# Designing an antibody Fv against acyl-coenzyme A thioesterase 13

The target is acyl-coenzyme A thioesterase 13 from Carex littledalei.

Target sequence: MREELNREQSLSEWAKEGRRWLEASSALGSKIATGGEEVLRALWKGEGGMFNALGLPDLLVSLVENGCARCTLRIPLHLTDENGNWHTGSIAAAIDDVCAAAIVSADGILKISVDFNLSYFSHAKFNEVVEMESRVVEKKGMLTAVVAEVRRKSTGELVAIGRQWMSASKGKKVANSRL

Starting Fv, with heavy (H:) and light (L:) chains each numbered sequentially: VH: EVQLVESGGGLIQPGGSLRLSCVVSGFDINTFYMSWIRQAPGKGLEWVSVIRSISPNSYADSVKGRFTISRDSSQNTLYLQMNSLRAEDTAVYYCARGGGAFSAWGQGTLVTVSS VL: DIQMTQSPSPLSASVGDRVTITCQASQDIDDDLNWYQQKPGKAPKLLIHDADKLEAGVPSRFSGSGSGTDFTFTISSLQPEDIATYYCQQHDGDTRTFGGGTKVEIK

Predicted complex (target, then binder):
Amino acid sequence: MREELNREQSLSEWAKEGRRWLEASSALGSKIATGGEEVLRALWKGEGGMFNALGLPDLLVSLVENGCARCTLRIPLHLTDENGNWHTGSIAAAIDDVCAAAIVSADGILKISVDFNLSYFSHAKFNEVVEMESRVVEKKGMLTAVVAEVRRKSTGELVAIGRQWMSASKGKKVANSRL
Amino acid sequence: EVQLVESGGGLIQPGGSLRLSCVVSGFDINTFYMSWIRQAPGKGLEWVSVIRSISPNSYADSVKGRFTISRDSSQNTLYLQMNSLRAEDTAVYYCARGGGAFSAWGQGTLVTVSS
Amino acid sequence: DIQMTQSPSPLSASVGDRVTITCQASQDIDDDLNWYQQKPGKAPKLLIHDADKLEAGVPSRFSGSGSGTDFTFTISSLQPEDIATYYCQQHDGDTRTFGGGTKVEIK
């Protein structure tokens, strides 16, 4: 009985940690969007390099719990290519972020990708709003499978699908993994 | 070329169950969100439910726990299972493409709940 | 739930008049606001999505504007075929809410 209550409290804390993780990633993206070249240069000089510059500004998180995450993104100009299409590398980074939130909400720890598969179906443009959803779908030993879909928020039209197998890294909590 | 055709409406007593179907052509229902919207006779529009692919479906509070949205991808068909029907569920039920903006609609099927 | 308040309801106007319908949300919904036309006995038709984006095939006399909590739908020159009930609808968050509707009639 005490142990069941402690498990419920842990699941609640993991959901909060997953939400905080997405919100921290969004805060970094907002700094990049408003600080422009200067912020990008500072991030680029760090060991994280260009990947950190792909942070997702202004995420609105609607769900992070029980191995599931859902959020929306208005596509910012700096994440688009020369045709105004949301860059495929940025889409991949977005899927990875949302999958990480789903995993943290289920397991309380961040895991690393050991297999990452993506399919792209349509373009999303600067200033369009997309909805991103992810869910833990299977666990086998140390491996966890997560699926994600990116869709236009209004119609649900499919933009991209991602799937990852992820493995535990040694015993670390999620805190400060992206900041 | 996009068509949505609802069926399964009719007269039912309070507490009864009914399953609505919406057969879709001109697109694959898995590539869009799909929704049900209803309209009581002489009244305004009320959203009922949206089906999503991997996160939980959403329901209006008035139907939560009683109605279930689902689909059959092989038949390109959307369903609404309605249980514990009440008089206030009397409405024309529309199938629509979309989850936020409803870009295509069927012609609706009438559900009447009365004793 | 986000409440949507439409005004006026009803509305009478003459052919050629500029018709304005407003919709107010109970909280900030950004630009997540759509407009529909419904003629008697017919399914609704989406005219404008996300505040100001006109659907394909919709006449240019229809327009929308606004963001946040206050939205406006305009018919620049009312035509006889525009007699219908018009609804706004929000799609911020997890649920969807329609306004009460505005019936537009010819004087």
């Amino acid at each position: 009985m005490r142990e069941e209550l402690n498990r419920e409290q842990s699941l609640s804390e993991w959901a909060k940690e997953g939400r905080r993780w997405l919100e921290a990633s969004s805060a970094l993206g907002s700094k990049i969007a408003t600080g422009g070249e200067e912020v990008l240069r500072a991030l680029w000089k760090g060991e994280g390099g260009m990947f950190n510059a792909l942070g997702l500004p202004d995420l609105l998180v609607s769900l992070v719990e029980n191995g599931c995450a859902r959020c929306t993104l208005r596509i910012p100009l700096h994440l688009t290519d020369e045709n105004g299409n949301w860059h495929t590398g940025s889409i991949a980074a977005a899927i990875d972020d949302v999958c990480a939130a789903a995993i943290v909400s289920a397991d309380g720890i961040l895991k690393i990708s050991v297999d990452f598969n993506l399919s792209y179906f349509s373009h999303a443009k600067f200033n369009e709003v997309v909805e991103m959803e992810s869910r833990v779908v299977e666990k086998k030993g140390m491996l966890t499978a997560v699926v994600a879909e990116v869709r236009r928020k209004s119609t649900g039209e499919l933009v991209a699908i991602g799937r990852q197998w992820m493995s535990a890294s040694k015993g670390k909590k999620v805190a400060n993994s992206r900041l | 070329e996009v068509q949505l055709v609802e069926s399964g409406g009719g007269l039912i007593q309070p507490g009864g169950s009914l399953r609505l179907s919406c057969v879709v052509s001109g697109f694959d229902i898995n590539t869009f969100y799909m929704s049900w919207i209803r309209q009581a006779p002489g009244k305004g529009l009320e959203w009922v439910s949206v089906i999503r692919s991997i996160s939980p479906n959403s329901y209006a509070d008035s139907v939560k726990g009683r109605f279930t949205i689902s689909r059959d991808s092989s038949q390109n068909t959307l369903y609404l299972q309605m249980n514990s029907l009440r008089a206030e569920d009397t409405a024309v039920y529309y199938c629509a493409r979309g989850g936020g903006a409803f870009s295509a609609w069927g012609q609706g099927t009438l559900v009447t709940v009365s004793s | 739930d986000i409440q949507m308040t439409q005004s006026p309801s009803p509305l009478s106007a003459s052919v050629g008049d500029r018709v304005t319908i407003t919709c107010q949300a109970s909280q900030d919904i950004d630009d997540d606001l759509n407009w529909y036309q419904q003629k008697p006995g017919k399914a609704p038709k989406l005219l404008i999505h996300d505040a100001d984006k006109l659907e394909a095939g919709v006449p240019s006399r229809f327009s929308g504007s606004g963001s946040g909590t206050d939205f406006t739908f305009t018919i620049s020159s009312l035509q006889p075929e525009d007699i219908a009930t018009y609804y706004c609808q929000q799609h911020d968050g997890d649920t969807r809410t329609f306004g009460g509707g505005t019936k537009v009639e010819i004087k």

Every structure here is computed and every outcome reflects a model's score for the interface, with no experimental confirmation.

## CDR-H1 and CDR-H2

Q: The backbone of H:T31 hydrogen-bonds to that of the target's L158 (target residues carry no prefix). What does T to I at position H:31 do?

A: It is predicted to weaken binding greatly, so the starting design remains the incumbent. The model cannot place the mutant with confidence. This site may disfavor a larger, hydrophobic side chain, though no contacts are available to say why.

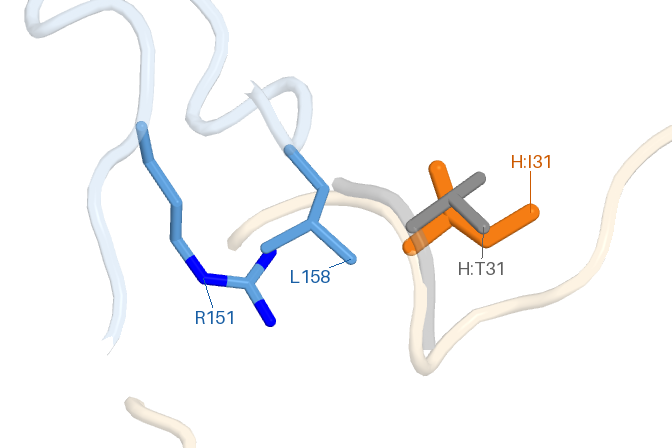
T to I at position H:31 near R151 and L158, with the old side chain gray, the new one orange and target residues blue. Each close-up shows one of several predicted models, with close polar atoms joined by dashes; the discussion ignores those that don't recur across predictions.

Q: H:R52 forms salt bridges with E131 and E133 but lies against R70, while H:S55 hydrogen-bonds to R70 and E133. How do R to Y at position H:52 and S to T at position H:55 fare together?

A: The mutant is superior by the score and becomes the incumbent. H:Y52 packs against R70 and E133, and H:T55 keeps the serine's bonds while adding a backbone bond to E133. Relieving repulsion with R70 may outweigh the lost salt bridges, but neither mutation is isolated.

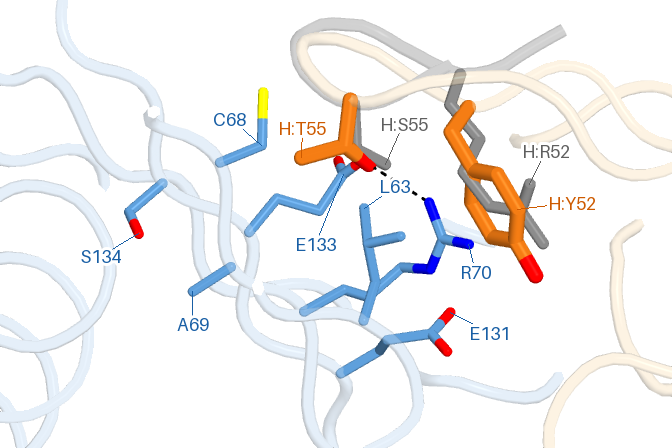
The mutations to H:Y52 and H:T55, with R70, E131 and E133.

Q: H:Y33 hydrogen-bonds to E131 and rests against R151, T155 and G156. What about Y to W at position H:33?

A: This is a far poorer predicted binder. Tryptophan keeps the backbone bond to T155 and reaches K153, but only packs against E131. The larger ring probably fits this space badly.

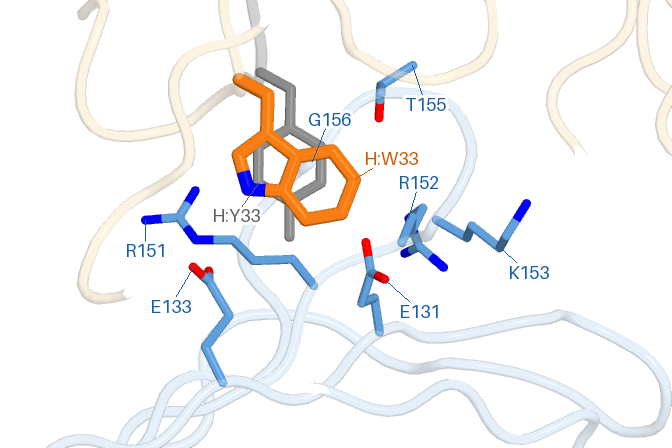
Y to W at position H:33, among E131, R151, K153 and T155.

Q: H:Y52 lies against R70 and E133, and H:S53 bonds to E149 and, through its backbone, E133. What follows from Y to F at position H:52 with S to T at position H:53?

A: The pair is inferior by the score. Phenylalanine retains the packing, and threonine adds hydrogen bonds to E133 and R151, so the contacts do not explain the decline.

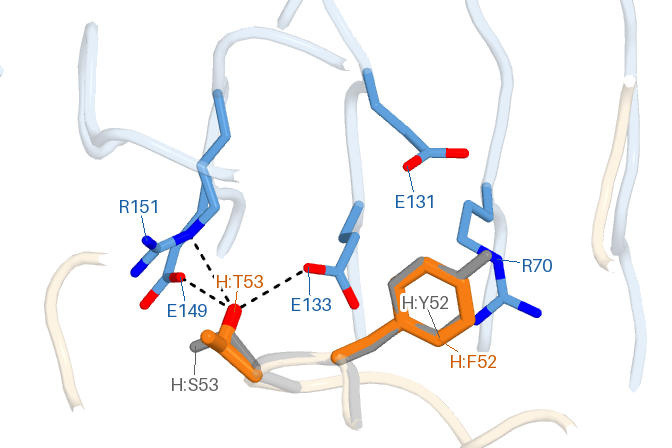
The mutations to H:F52 and H:T53, with R70, E133, E149 and R151.

Q: Next to H:S53 and its bonds to E133 and E149, H:I54 nestles against E133, S134, V147, A148 and E149. What happens with S to I at position H:53 and I to S at position H:54?

A: The mutant is much less likely to bind, by the model, and no reliable arrangement emerges. The exchange plausibly costs both a hydroxyl suited to E149 and a hydrophobic side chain suited to V147.

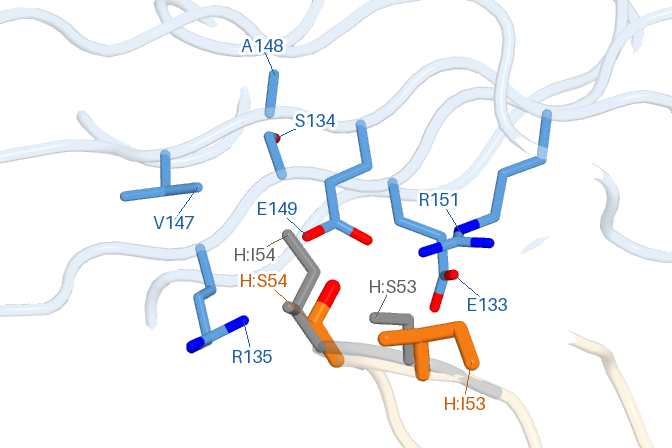
The mutations to H:I53 and H:S54, near E133, V147, A148 and E149.

## CDR-H2 and CDR-L1

Q: H:T55 hydrogen-bonds to R70 and E133, and L:D32 pairs with R74. How does T to Q at position H:55 with D to E at position L:32 compare?

A: It is far inferior by the score. Glutamine bonds to E131 instead, H:Y52 loses its packing, and L:E32 switches to K153. The longer residue at H:55 probably disrupts its loop, although the mutations are not separated.

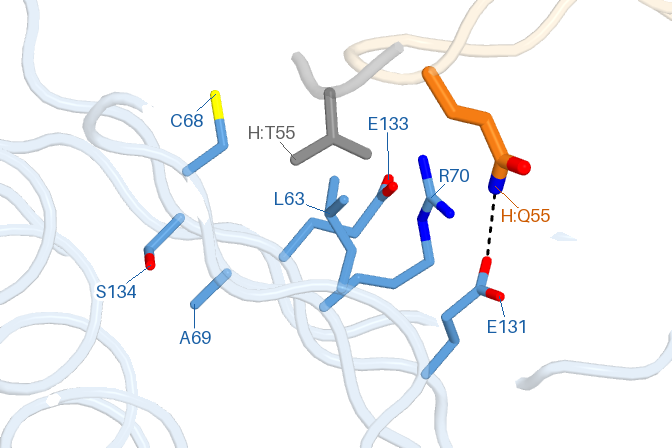
T to Q at position H:55, with R70, E131 and E133.

Q: L:D31 makes a salt bridge with R74. What if D to G at position L:31 accompanies T to M at position H:55, the residue bonded to R70 and E133?

A: Predicted binding weakens sharply, and the model settles on no trustworthy complex. Methionine lacks the hydroxyl and glycine lacks the charge, so either could be responsible.

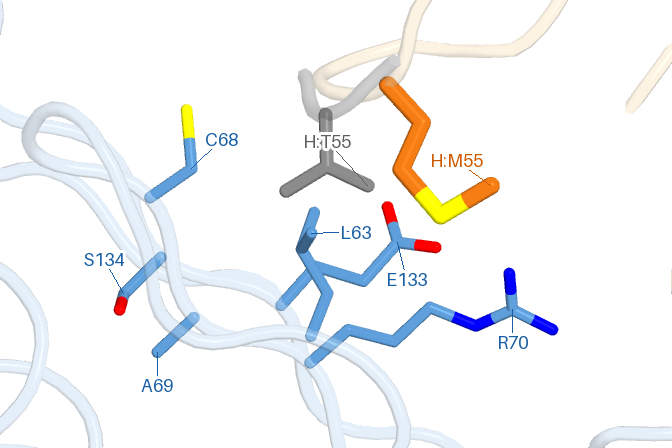
T to M at position H:55, near R70 and E133.

Q: H:I54 contacts the strands bearing E133 and V147, while L:D32 pairs with R74. What do I to L at position H:54 and D to E at position L:32 produce?

A: They give a better predicted binder, and both carry forward in the new incumbent. Leucine packs against R135 in place of S134 and adds a backbone bond to E133, while L:E32 pairs with K153. Leucine's shape may suit these strands better, but the glutamate could also contribute. Its presence here points to H:Q55 as the earlier liability.

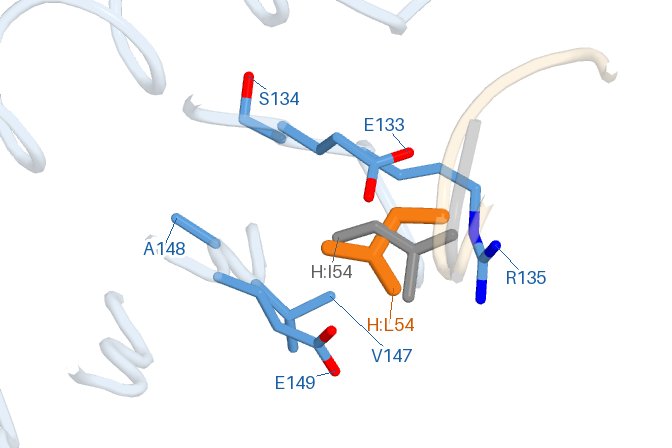
I to L at position H:54, against E133, R135, V147 and E149.

Q: H:Y52 packs against R70 and E133, and H:S58 only grazes R70. What is the effect of Y to R at position H:52 plus S to R at position H:58?

A: The model rates this mutant less likely to bind. H:R52 regains a salt bridge with E131, but both arginines sit near R70, and H:P56 loses contact with C68. Charge repulsion is the likely cost.

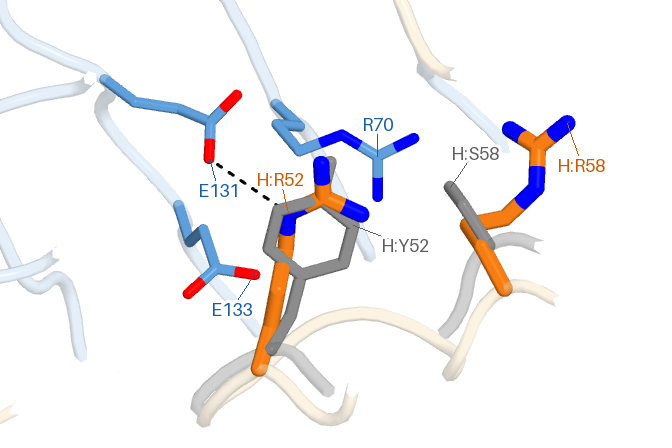
The mutations to H:R52 and H:R58, with R70, E131 and E133.

Q: H:Y33 bonds to E131 and T155, and H:T55 to R70 and E133. Where do Y to L at position H:33 and T to S at position H:55 leave the design?

A: It is essentially unchanged by the score, and the incumbent stays. Serine preserves the threonine's contacts, while leucine touches only R151. Some backbone bonds to S154 vanish, perhaps offset by a new bond to it from L:D50. The tyrosine's hydroxyl looks dispensable here, suggesting that tryptophan's problem is bulk.

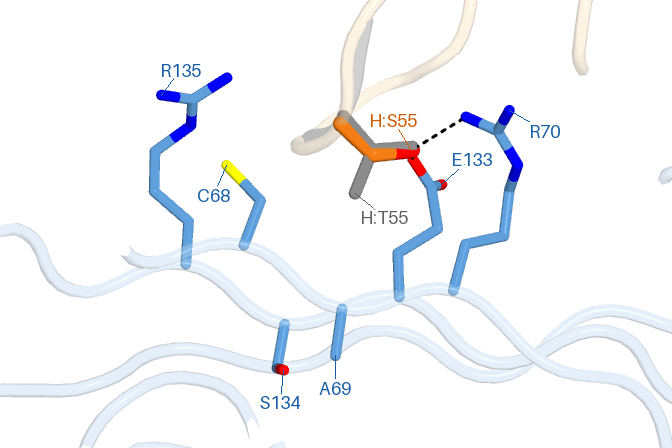
T to S at position H:55, beside R70 and E133.

Q: H:P56 sits against L63 and C68, and L:D31 pairs with R74. How do P to S at position H:56 and D to E at position L:31 perform?

A: Together they are predicted to weaken binding. The salt bridge survives, but serine gives up the proline's packing and H:Y33 loses its bonds to E131 and T155. Lost hydrophobic contact is a plausible cause, though the glutamate may share the blame.

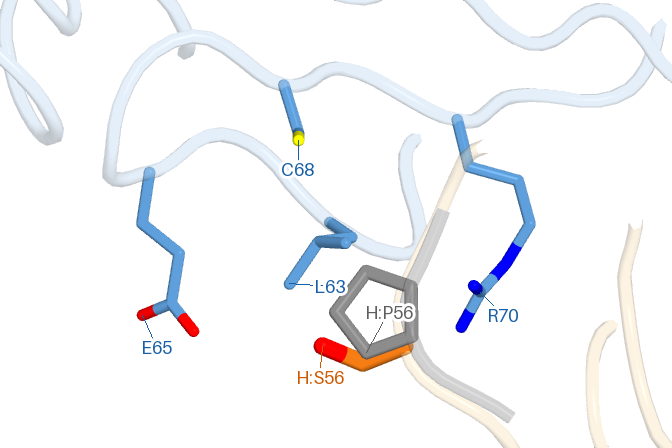
P to S at position H:56, near L63, C68 and R70.

## The CDR3 loops and CDR-H2

Q: L:H91 hydrogen-bonds to K153 and touches S154, while H:T55 bonds to R70 and E133. What comes of T to K at position H:55 with H to W at position L:91?

A: A much poorer predicted binder results. Lysine reaches E131 but brings positive charge to R70, and H:Y52 again loses its packing. Tryptophan packs against K153 and S154 without hydrogen bonds. The resemblance to the glutamine mutant implicates length at H:55, without clearing the tryptophan.

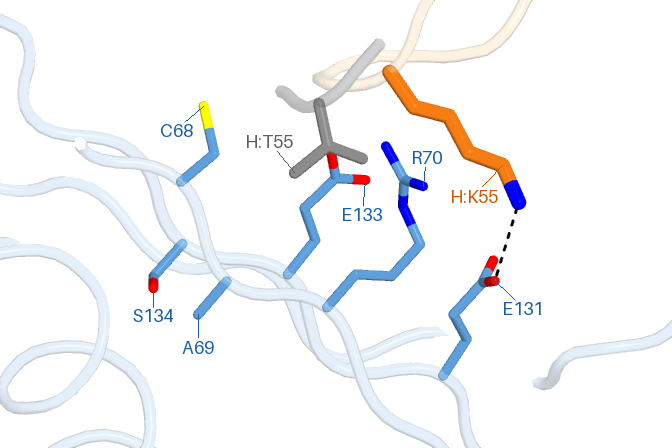
T to K at position H:55, with R70, E131 and E133.

Q: H:G100 makes a backbone hydrogen bond with S154. What does G to K at position H:100 do?

A: The score marks it as far inferior. Lysine forms a salt bridge with E131 but presses against the similarly charged K153. Both H:G99 and the mutated residue lose their bonds to S154, and H:Y33 loses its bond to E131. This turn probably has little room for a long, positive side chain.

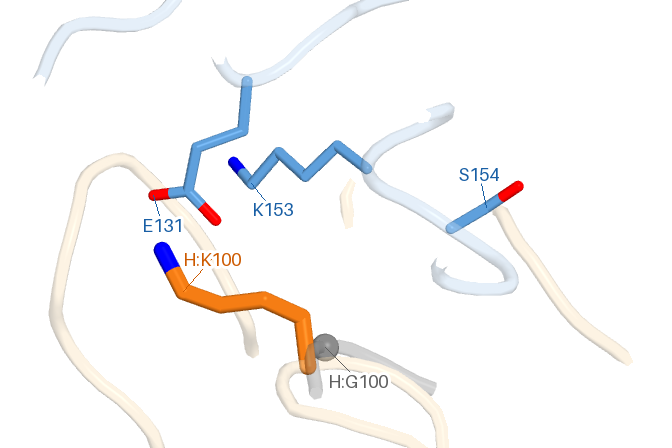
G to K at position H:100, with E131, K153 and S154.

Q: H:L54 packs against E133, R135, V147, A148 and E149, and L:D31 pairs with R74. What about L to V at position H:54 with D to E at position L:31?

A: Binding is predicted to weaken. Valine keeps the backbone bonds but no longer touches V147 or A148, suggesting it is too short. L:E31 keeps its salt bridge, yet both mutants carrying it decline, so it may contribute.

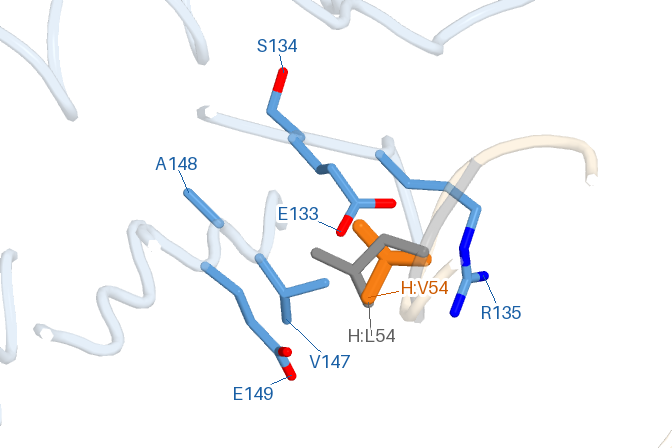
L to V at position H:54, near R135, V147 and A148.

Q: L:H91 bonds to K153 through side chain and backbone, and touches S154. How does H to Y at position L:91 fare alone?

A: This mutant is more likely to bind, by the model, and becomes the incumbent. Tyrosine loses the side-chain bond, keeps the backbone one and packs against K153 and S154. H:Y33 now touches K153 too. Aromatic rings around the lysine's long side chain may be worth more than the lost bond.

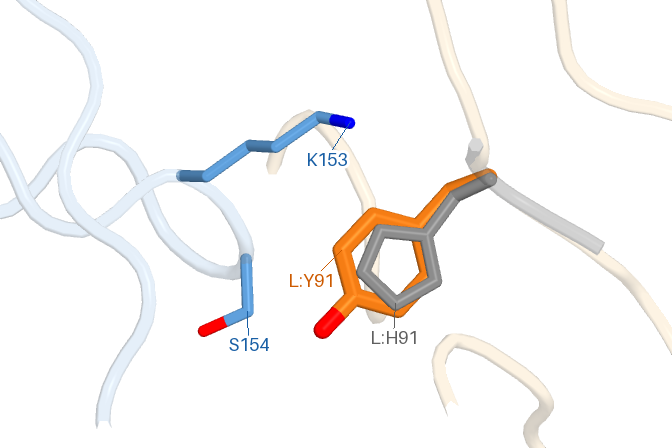
H to Y at position L:91, beside K153 and S154.

## The whole interface

The best design carries H:Y52, H:L54, H:T55, L:E32 and L:Y91. It is a far better predicted binder than the start, with a confidently modelled interface.

Final sequence: VH: EVQLVESGGGLIQPGGSLRLSCVVSGFDINTFYMSWIRQAPGKGLEWVSVIYSLTPNSYADSVKGRFTISRDSSQNTLYLQMNSLRAEDTAVYYCARGGGAFSAWGQGTLVTVSS VL: DIQMTQSPSPLSASVGDRVTITCQASQDIDDELNWYQQKPGKAPKLLIHDADKLEAGVPSRFSGSGSGTDFTFTISSLQPEDIATYYCQQYDGDTRTFGGGTKVEIK

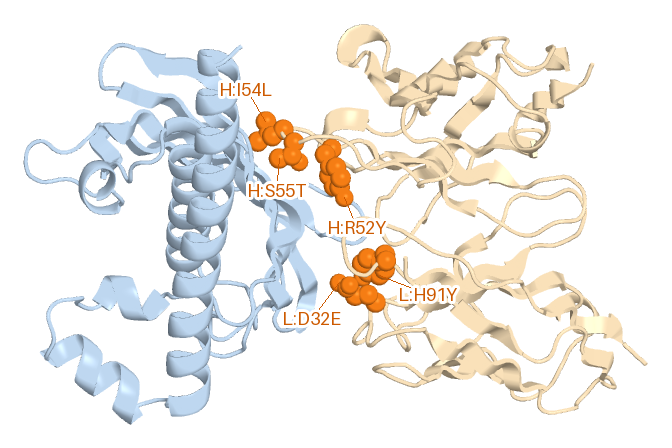
The final complex, with the target pale blue, the binder pale orange and the changed side chains as orange spheres.

On the target's strands, the predictions favor tyrosine at H:52 against R70 and E133, small hydroxyl-bearing residues at H:53 and H:55, leucine at H:54 reaching V147 and A148, and proline at H:56 against L63 and C68. Several of these preferences rest on paired mutations.

At the target's K153–L158 loop, they favor threonine at H:31, a residue no bulkier than tyrosine at H:33, glycine at H:100 for close backbone contact with S154, and tyrosine at L:91 against K153. Acidic residues at L:30, L:31, L:32 and L:94 complement R74, K153 and R70.

The predictions argue against long side chains at H:55 and added positive charge near R70 or K153, even when it brings a salt bridge with E131.